Researcher: The surface this binder covers is made of helices and loops, with a little strand, on ribosomal RNA small subunit methyltransferase E from Alphaproteobacteria.

The target sequence is MKFVPRLFVDDMLGAGVEIEISKAHCHYLFNVLRLEKGESFLAFDGKNGEWRIEIIEASKKHGVGKCATQTRAQDTLPNLTLYFAPIKGHRNDAIIEKATELGAAHIVPIITEHTIVRKTNTEKMRQIVIEAAQQCERLCVPQIHEPISLEQLLANLDKNQTIIFADEAGEGHFDAHSLANASESIGLLVGPEGGFSSSEREMIRDCKQAIATSFGKRILRADTATYAGLTLIQALWGDWKKQT

The starting binder, our first baseline, is EEELTPSYRRFFRDQQRRFSRLLMRLDGLDDDDDNAYGNADEDEIDALADAFAEEFQEEFARLIEEER

Co-folded model of the target and the binder:
Amino acid sequence: MKFVPRLFVDDMLGAGVEIEISKAHCHYLFNVLRLEKGESFLAFDGKNGEWRIEIIEASKKHGVGKCATQTRAQDTLPNLTLYFAPIKGHRNDAIIEKATELGAAHIVPIITEHTIVRKTNTEKMRQIVIEAAQQCERLCVPQIHEPISLEQLLANLDKNQTIIFADEAGEGHFDAHSLANASESIGLLVGPEGGFSSSEREMIRDCKQAIATSFGKRILRADTATYAGLTLIQALWGDWKKQT
Amino acid sequence: EEELTPSYRRFFRDQQRRFSRLLMRLDGLDDDDDNAYGNADEDEIDALADAFAEEFQEEFARLIEEER
Repeated sequence: MKFVPRLFVDDMLGAGVEIEISKAHCHYLFNVLRLEKGESFLAFDGKNGEWRIEIIEASKKHGVGKCATQTRAQDTLPNLTLYFAPIKGHRNDAIIEKATELGAAHIVPIITEHTIVRKTNTEKMRQIVIEAAQQCERLCVPQIHEPISLEQLLANLDKNQTIIFADEAGEGHFDAHSLANASESIGLLVGPEGGFSSSEREMIRDCKQAIATSFGKRILRADTATYAGLTLIQALWGDWKKQT
Repeated sequence: EEELTPSYRRFFRDQQRRFSRLLMRLDGLDDDDDNAYGNADEDEIDALADAFAEEFQEEFARLIEEER
């Protein structure tokens, strides 16, 4: 019985293309799984779909593979961005892992007045979402952005983006009509666990592209609000809808 | 050949995640790591990968026997 691993690669894949297998992948494929020359794994590059890669050279630290067969054509995800305030520990890792599963195309850490974690390990975050994309079988990896301030976000919004503002102190209701009329992209903005400050709320309220939304009568923690918000957006606007 | 059972798929997914986390710690990327493994040389990485591989194969063999 053979397991066929599925791996994200930096190479541009295509029929007959040869790729150099990274050292990290060589350790997994050749040391752990003990795959050999002539065996195969699956790879995707985020641009050219998923390919079966035939191993043509295998050693502990060096390998060469060749694209044999495209197993899945590239797809396109809805242009969904998560803007979130980083939190401590494995709850932060879970946020970006689950955002990947829920189909986020972009993940942007936002620094607010009440944000406790002000530094991010962007490379660690990238590795976490790469693993999540491999596991959930999506054909692309979310782009992890460098942290920006709330002011920078609001000053530089794409005119075609609608922001859903998850405000635990707000009185708005989730509005399916607002999502049905949303532009070409949607961002979900989730604040820190201490909430947005009064001045921050004023800035967001003055942003014409922002829609303040409460997710019910109970206070949701930042990770729960993220999961709920992304789920509702995908169901009402995104790729959970029936094909039309 | 044979399609993997759900338990085998879960096992392989879990092990791939565990190995990815091991490599992150060895490269000093894990936020909770005190750099015990940051800057591990290639011989240290090889030894840890070999140890992981031996444990992987033993655990998989046990899973196969339990599923029979």

How do they fit together?

Modeller: All structures and outcomes here are computed predictions, not measurements. The binder's first helix lies across target F3, Y28 and E131, the following loop meets target N121 and K124, and the second helix covers target V32 and L33.

Researcher: What happens with D31S+F56I in the binder?

Modeller: Computed binding holds level, so the baseline stays. In the loop, serine gives up the hydrogen bond D31 makes to target N121. In the second helix, F56 rests against target V32 and L33, whereas the smaller isoleucine only grazes V32. Binder A49 gains contact with target N31, but the contacts don't fully explain why the losses are tolerated.

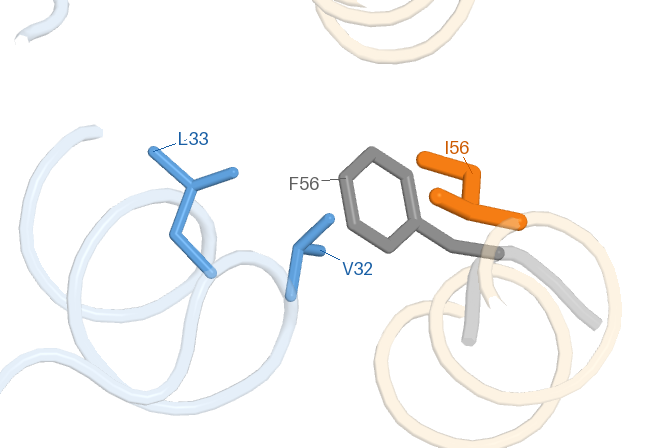
F56I beside target V32 and L33, with the old side chain in gray, the new one in orange and target residues in blue. These views use one predicted model apiece and draw its polar contacts as dashes; the text counts only contacts that most of the models share.

Researcher: And R17K+D30N?

Modeller: Predicted affinity is essentially unchanged, and neither is kept. Lysine preserves the positive charge in the first helix, along with arginine's salt bridge to target E97 and contact with target E131. Neutral asparagine loses the salt bridge from D30 to target K124, which suggests that this ion pair is dispensable.

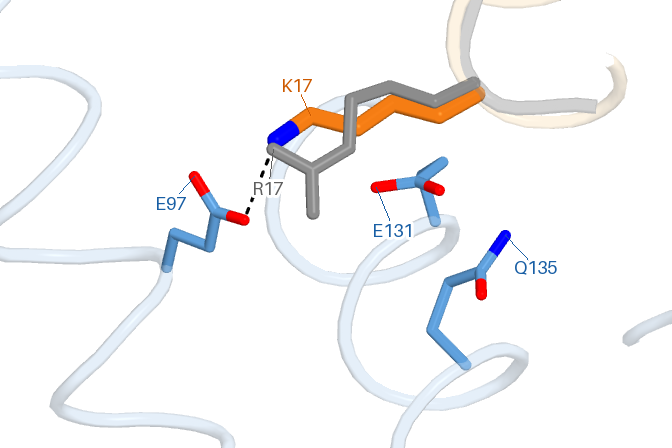
R17K with target E97, E131 and Q135.

Researcher: What about R17K+A53L?

Modeller: That variant underperforms in silico and is dropped. Lysine again holds target E97, and leucine touches target V32 from the second helix, as alanine does. Elsewhere, binder Q57 loses its hydrogen bond to the backbone of target V32, and binder D32 comes close to the like-charged target D93. Since R17K is tolerated in the previous pair, leucine's extra bulk is the likelier cause, though it isn't tested alone.

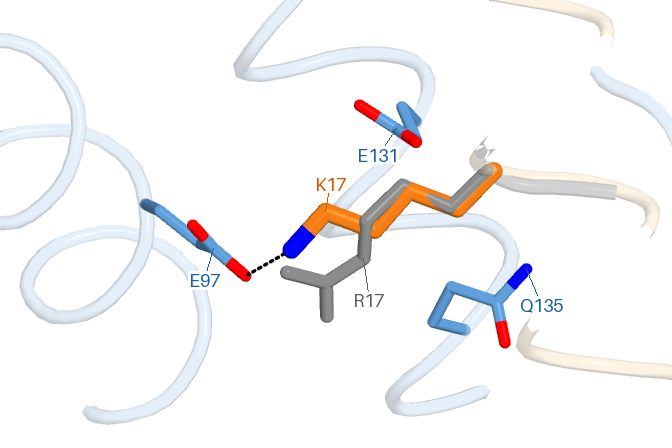
R17K shown against target E97, E131 and Q135.

Researcher: How does F19T fare?

Modeller: Computed binding goes down, so phenylalanine stays. From the first helix, its ring spans target H27, Y28 and V32, while threonine reaches only Y28. Binder L23 picks up contact with target H27, but that apparently can't replace a broad ring lying across the patch.

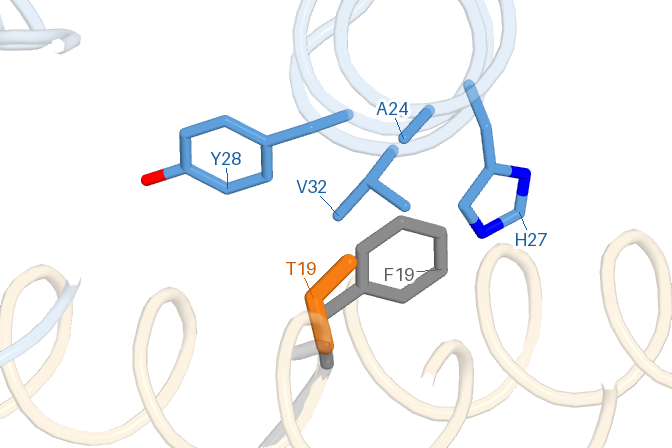
F19T among target A24, H27, Y28 and V32.

Researcher: And F19L?

Modeller: Predicted affinity is lower here too, and the baseline stands. Leucine is larger and more hydrophobic than threonine, yet it also keeps only target Y28, losing H27 and V32. I infer that this position needs reach or a flat shape, which hydrophobicity alone doesn't supply.

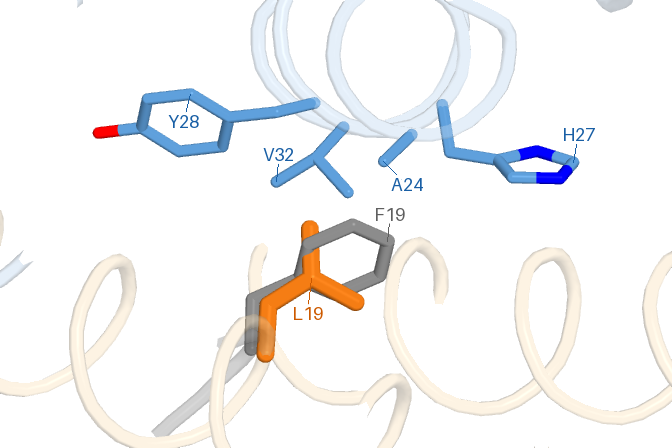
F19L with target A24, H27, Y28 and V32.

Researcher: What does F19H+D30L do?

Modeller: It performs on a par with the baseline in silico and isn't adopted. Histidine loses target V32, but stays against Y28 and hydrogen-bonds to target H27. In the loop, leucine replaces the salt bridge to target K124 with nonpolar contact, which lysine's long hydrocarbon stem allows. A ring that engages both target H27 and Y28 may be what position 19 needs, although D30L could be compensating.

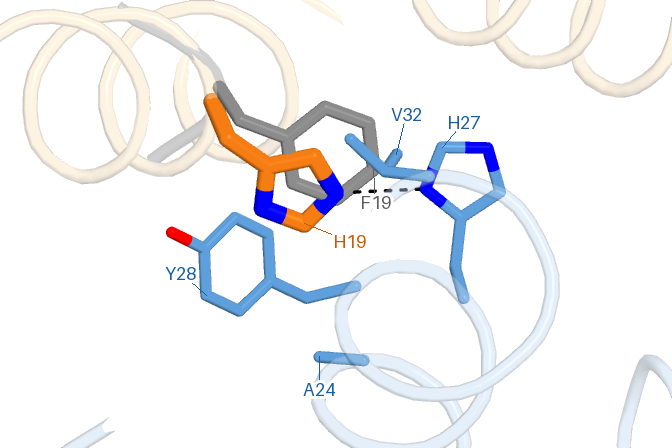
F19H near target A24, H27, Y28 and V32.

Researcher: What comes of F12L+L29I?

Modeller: Computed binding hardly moves, so both are set aside. Leucine at position 12 of the first helix still touches target F3. Isoleucine in the loop retains the hydrogen bond between its backbone and target N121, keeps contact with target E123 and adds K124. A bond made by the backbone can readily survive such a conservative swap.

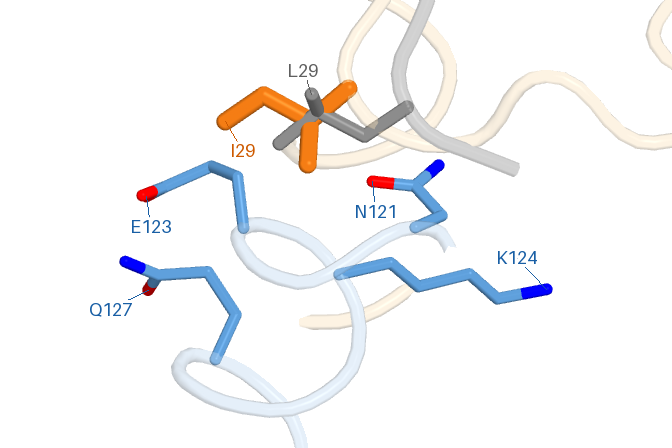
L29I alongside target N121, E123, K124 and Q127.

Researcher: How about E2P+D31E?

Modeller: Predicted affinity stays about the same, and the baseline is retained. Near the binder's N terminus, E2 only brushes target M1, while proline forms a hydrogen bond with it, backbone to backbone. Glutamate, one carbon longer than D31, loses the hydrogen bond to target N121. The effects may cancel, or both may be minor.

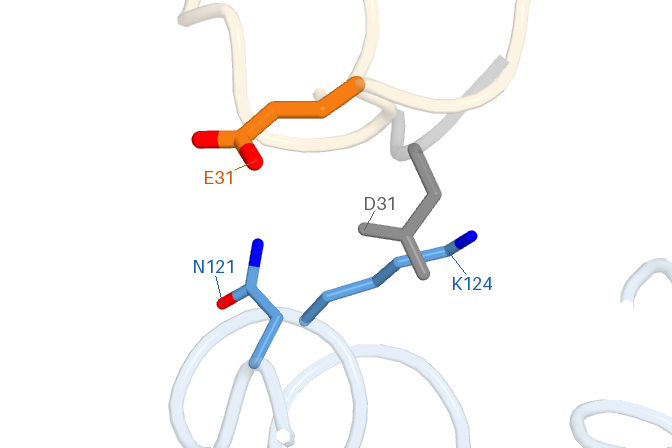
D31E next to target N121 and K124.

Researcher: And L4V+R17S?

Modeller: There is no real change in computed binding, and neither carries forward. In the N-terminal loop, valine touches target K2 in place of M1 and F3. Serine gives up the salt bridge to target E97, but hydrogen-bonds to target E131 and Q135. Position 17 therefore seems able to manage without a charge when it finds other polar partners.

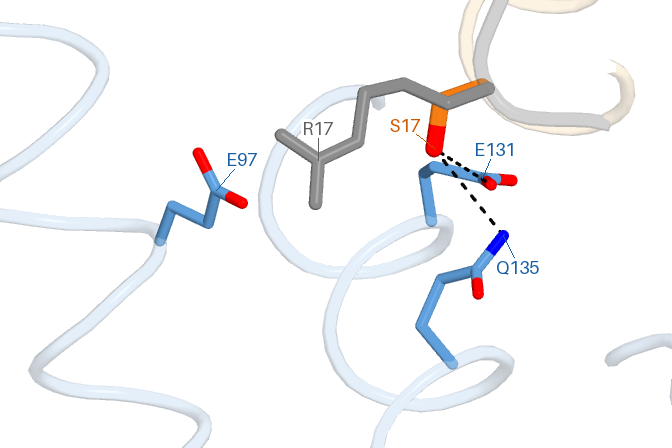
R17S with target E97, E131 and Q135.

Researcher: What is the result for F12H+D27T?

Modeller: This variant outperforms the baseline in silico and replaces it. Histidine lies against target F3 as phenylalanine does, and position 27, in the first helix, makes no lasting contact with the target before or after. The differences appear elsewhere. Binder R21 trades its salt bridge with target D93 for contact with target I128, while binder L29 and D30 settle against target Q127 and K124, respectively. Removing a negative charge may let this region seat differently, but the substituted residues' own contacts don't explain the gain, and neither can be credited separately.

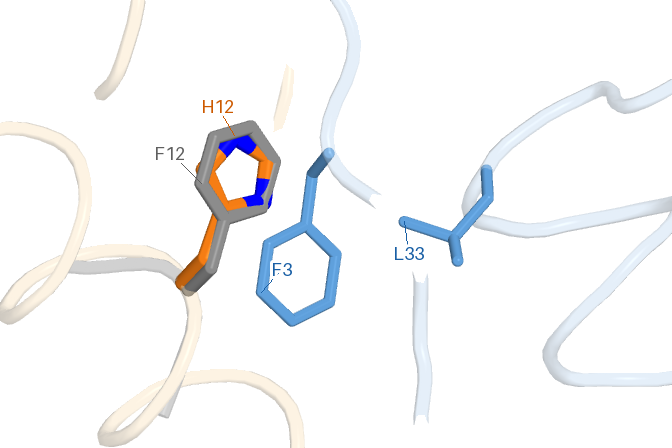
F12H beside target F3 and L33.

Researcher: What does E42D do on that baseline?

Modeller: Predicted affinity is comparable, so glutamate remains. Both acids form a salt bridge from the second helix to target K23. Lysine is flexible, and can probably adjust to the shorter partner.

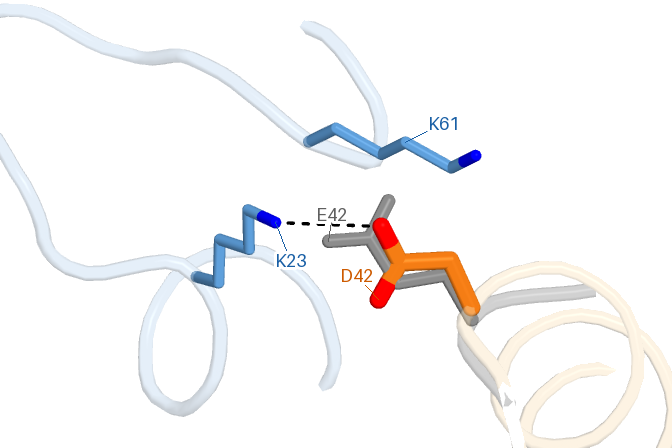
E42D with target K23 and K61.

Researcher: And S20F?

Modeller: Computed binding goes up, and this becomes the baseline. Serine in the first helix touches target E131, whereas phenylalanine nestles against target L7, A24, H25 and Y28. Binder R21 and M24 lose contact with target I128, yet the balance is favorable. As the only substitution, S20F earns the credit, most likely because its ring buries nonpolar and aromatic surface that serine can't reach.

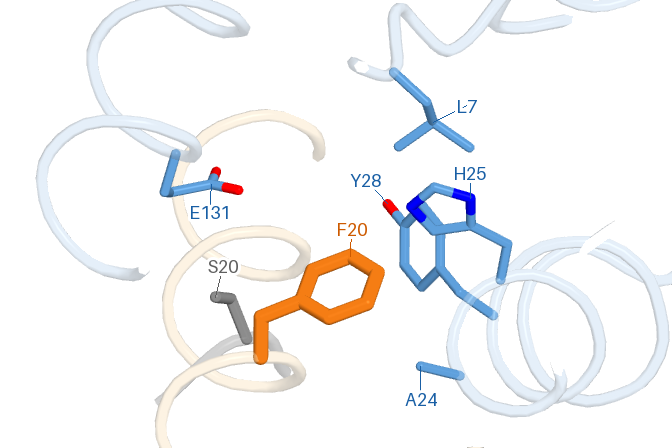
S20F among target L7, A24, H25, Y28 and E131.

Researcher: What happens with L29I+Q57H?

Modeller: Predicted affinity is higher, and both join the baseline. Isoleucine keeps the loop's hold on target N121, E123 and K124, but lets go of Q127. In the second helix, histidine preserves glutamine's hydrogen bond to the backbone of target V32 and also leans against target R34, whose flat guanidinium group can suit a ring. Binder Q16 gains a hydrogen bond to target Y28. The earlier pair containing L29I is neutral, which points toward Q57H without isolating it.

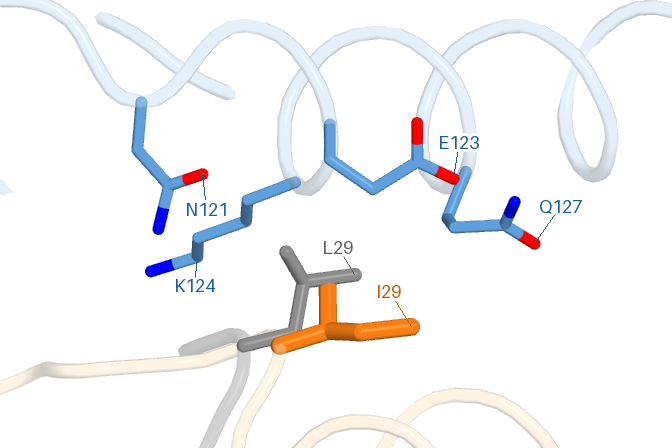
L29I with target N121, E123, K124 and Q127.

Researcher: How does H57L compare?

Modeller: It underperforms in silico, so histidine stays. Leucine's side chain can't donate a hydrogen bond to the backbone of target V32, and it makes only glancing contact with target R34. The loss of both interactions together probably accounts for the drop.

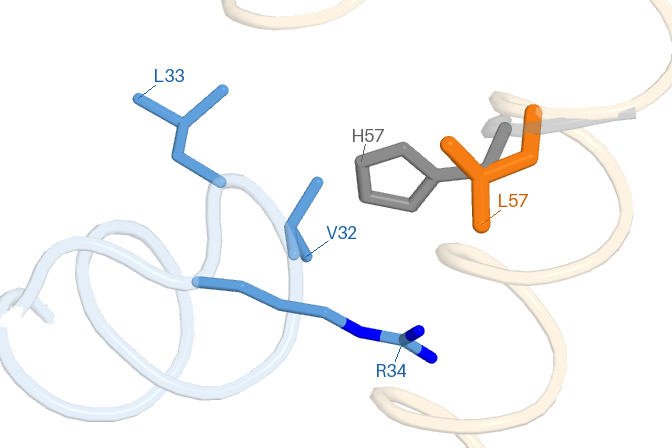
H57L near target V32, L33 and R34.

Researcher: What about R17F+D50E?

Modeller: Computed binding goes down, and the pair is discarded. Phenylalanine sits against target E97, E131 and Q135, but offers these polar groups neither arginine's salt bridge nor serine's hydrogen bonds. In the second helix, D50 hydrogen-bonds to target N31 and pairs with target K60, and the longer glutamate holds neither. Binder Q16 also loses its hydrogen bonds to target Y28 and E131, gaining one to the backbone of target R6. Either substitution could be responsible.

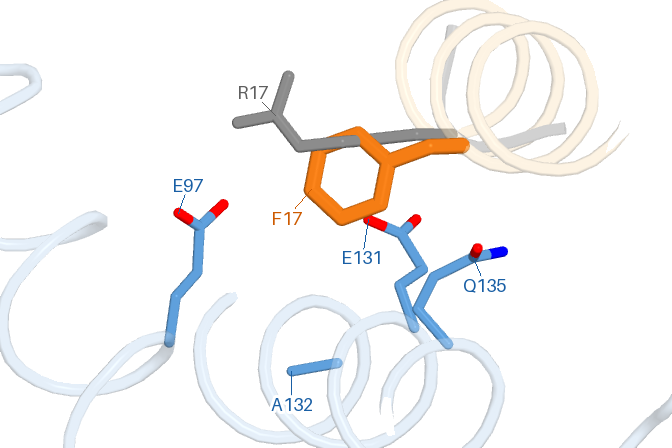
R17F against target E97, E131, A132 and Q135.

Researcher: And E2P+E42D?

Modeller: The variant matches the baseline in silico and isn't taken up. Proline this time loses even the faint contact with target M1. Aspartate forms a salt bridge to target K23, which E42 only skims in this baseline. Gaining an ion pair evidently doesn't guarantee a better prediction.

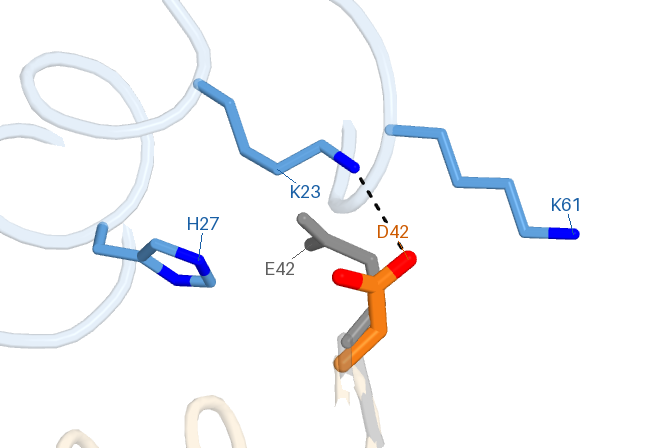
E42D beside target K23, H27 and K61.

Researcher: What does F20N+I29L give?

Modeller: Predicted affinity is lower, so the baseline holds. Asparagine abandons target L7, A24, H25 and Y28 and merely brushes target Q127 and E131. Binder Q16 again loses its hydrogen bonds to target Y28 and E131. Leucine keeps the loop's contacts and regains target Q127. Given the effect of S20F alone, losing the ring is the likely cause, though I29L may contribute.

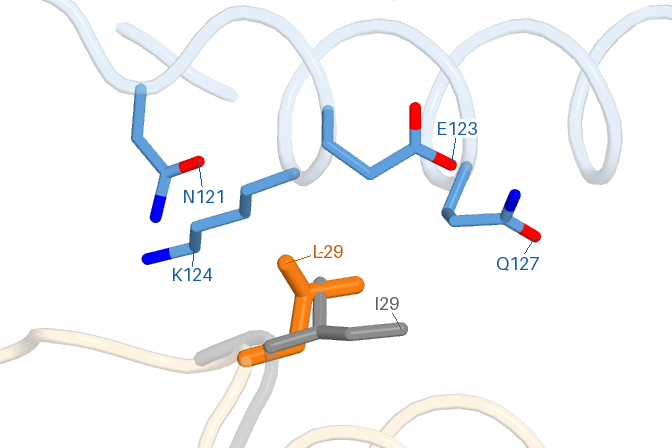
I29L with target N121, E123, K124 and Q127.

Researcher: Which design is best overall?

Modeller: The one carrying F12H+S20F+D27T+L29I+Q57H. Its predicted affinity is far higher than the starting binder's, and its interface is modelled with confidence.

Its sequence is EEELTPSYRRFHRDQQRRFFRLLMRLTGIDDDDDNAYGNADEDEIDALADAFAEEFHEEFARLIEEER

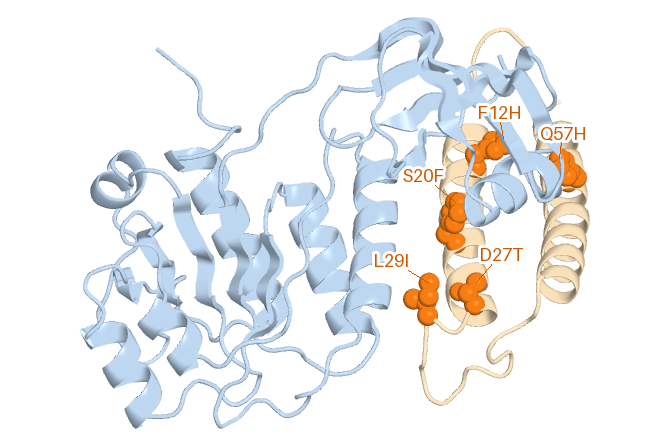
The whole final complex, with the target in pale blue, the binder in pale orange and the side chains that differ from the start as orange spheres.

Researcher: What does this target want from a binder?

Modeller: The predictions favor neighboring rings on the first helix, with binder F19 across target H27, Y28 and V32, and binder F20 against target L7, A24, H25 and Y28. At position 57 they favor a side chain like histidine, which can hydrogen-bond to the backbone of target V32 while resting on R34. Position 17 suits a basic or hydrogen-bonding residue facing target E97 and E131, and a branched hydrophobic residue at 29 fits beside target E123 and K124. H12 and T27 are favored as a pair, while positions 2, 30, 31 and 42 appear tolerant.

The predictions argue against threonine or leucine at 19, a small polar residue at 20, and leucine at 57. Less certainly, because these come from paired substitutions, they discourage extra bulk at 53, phenylalanine at 17 and a longer acid at 50.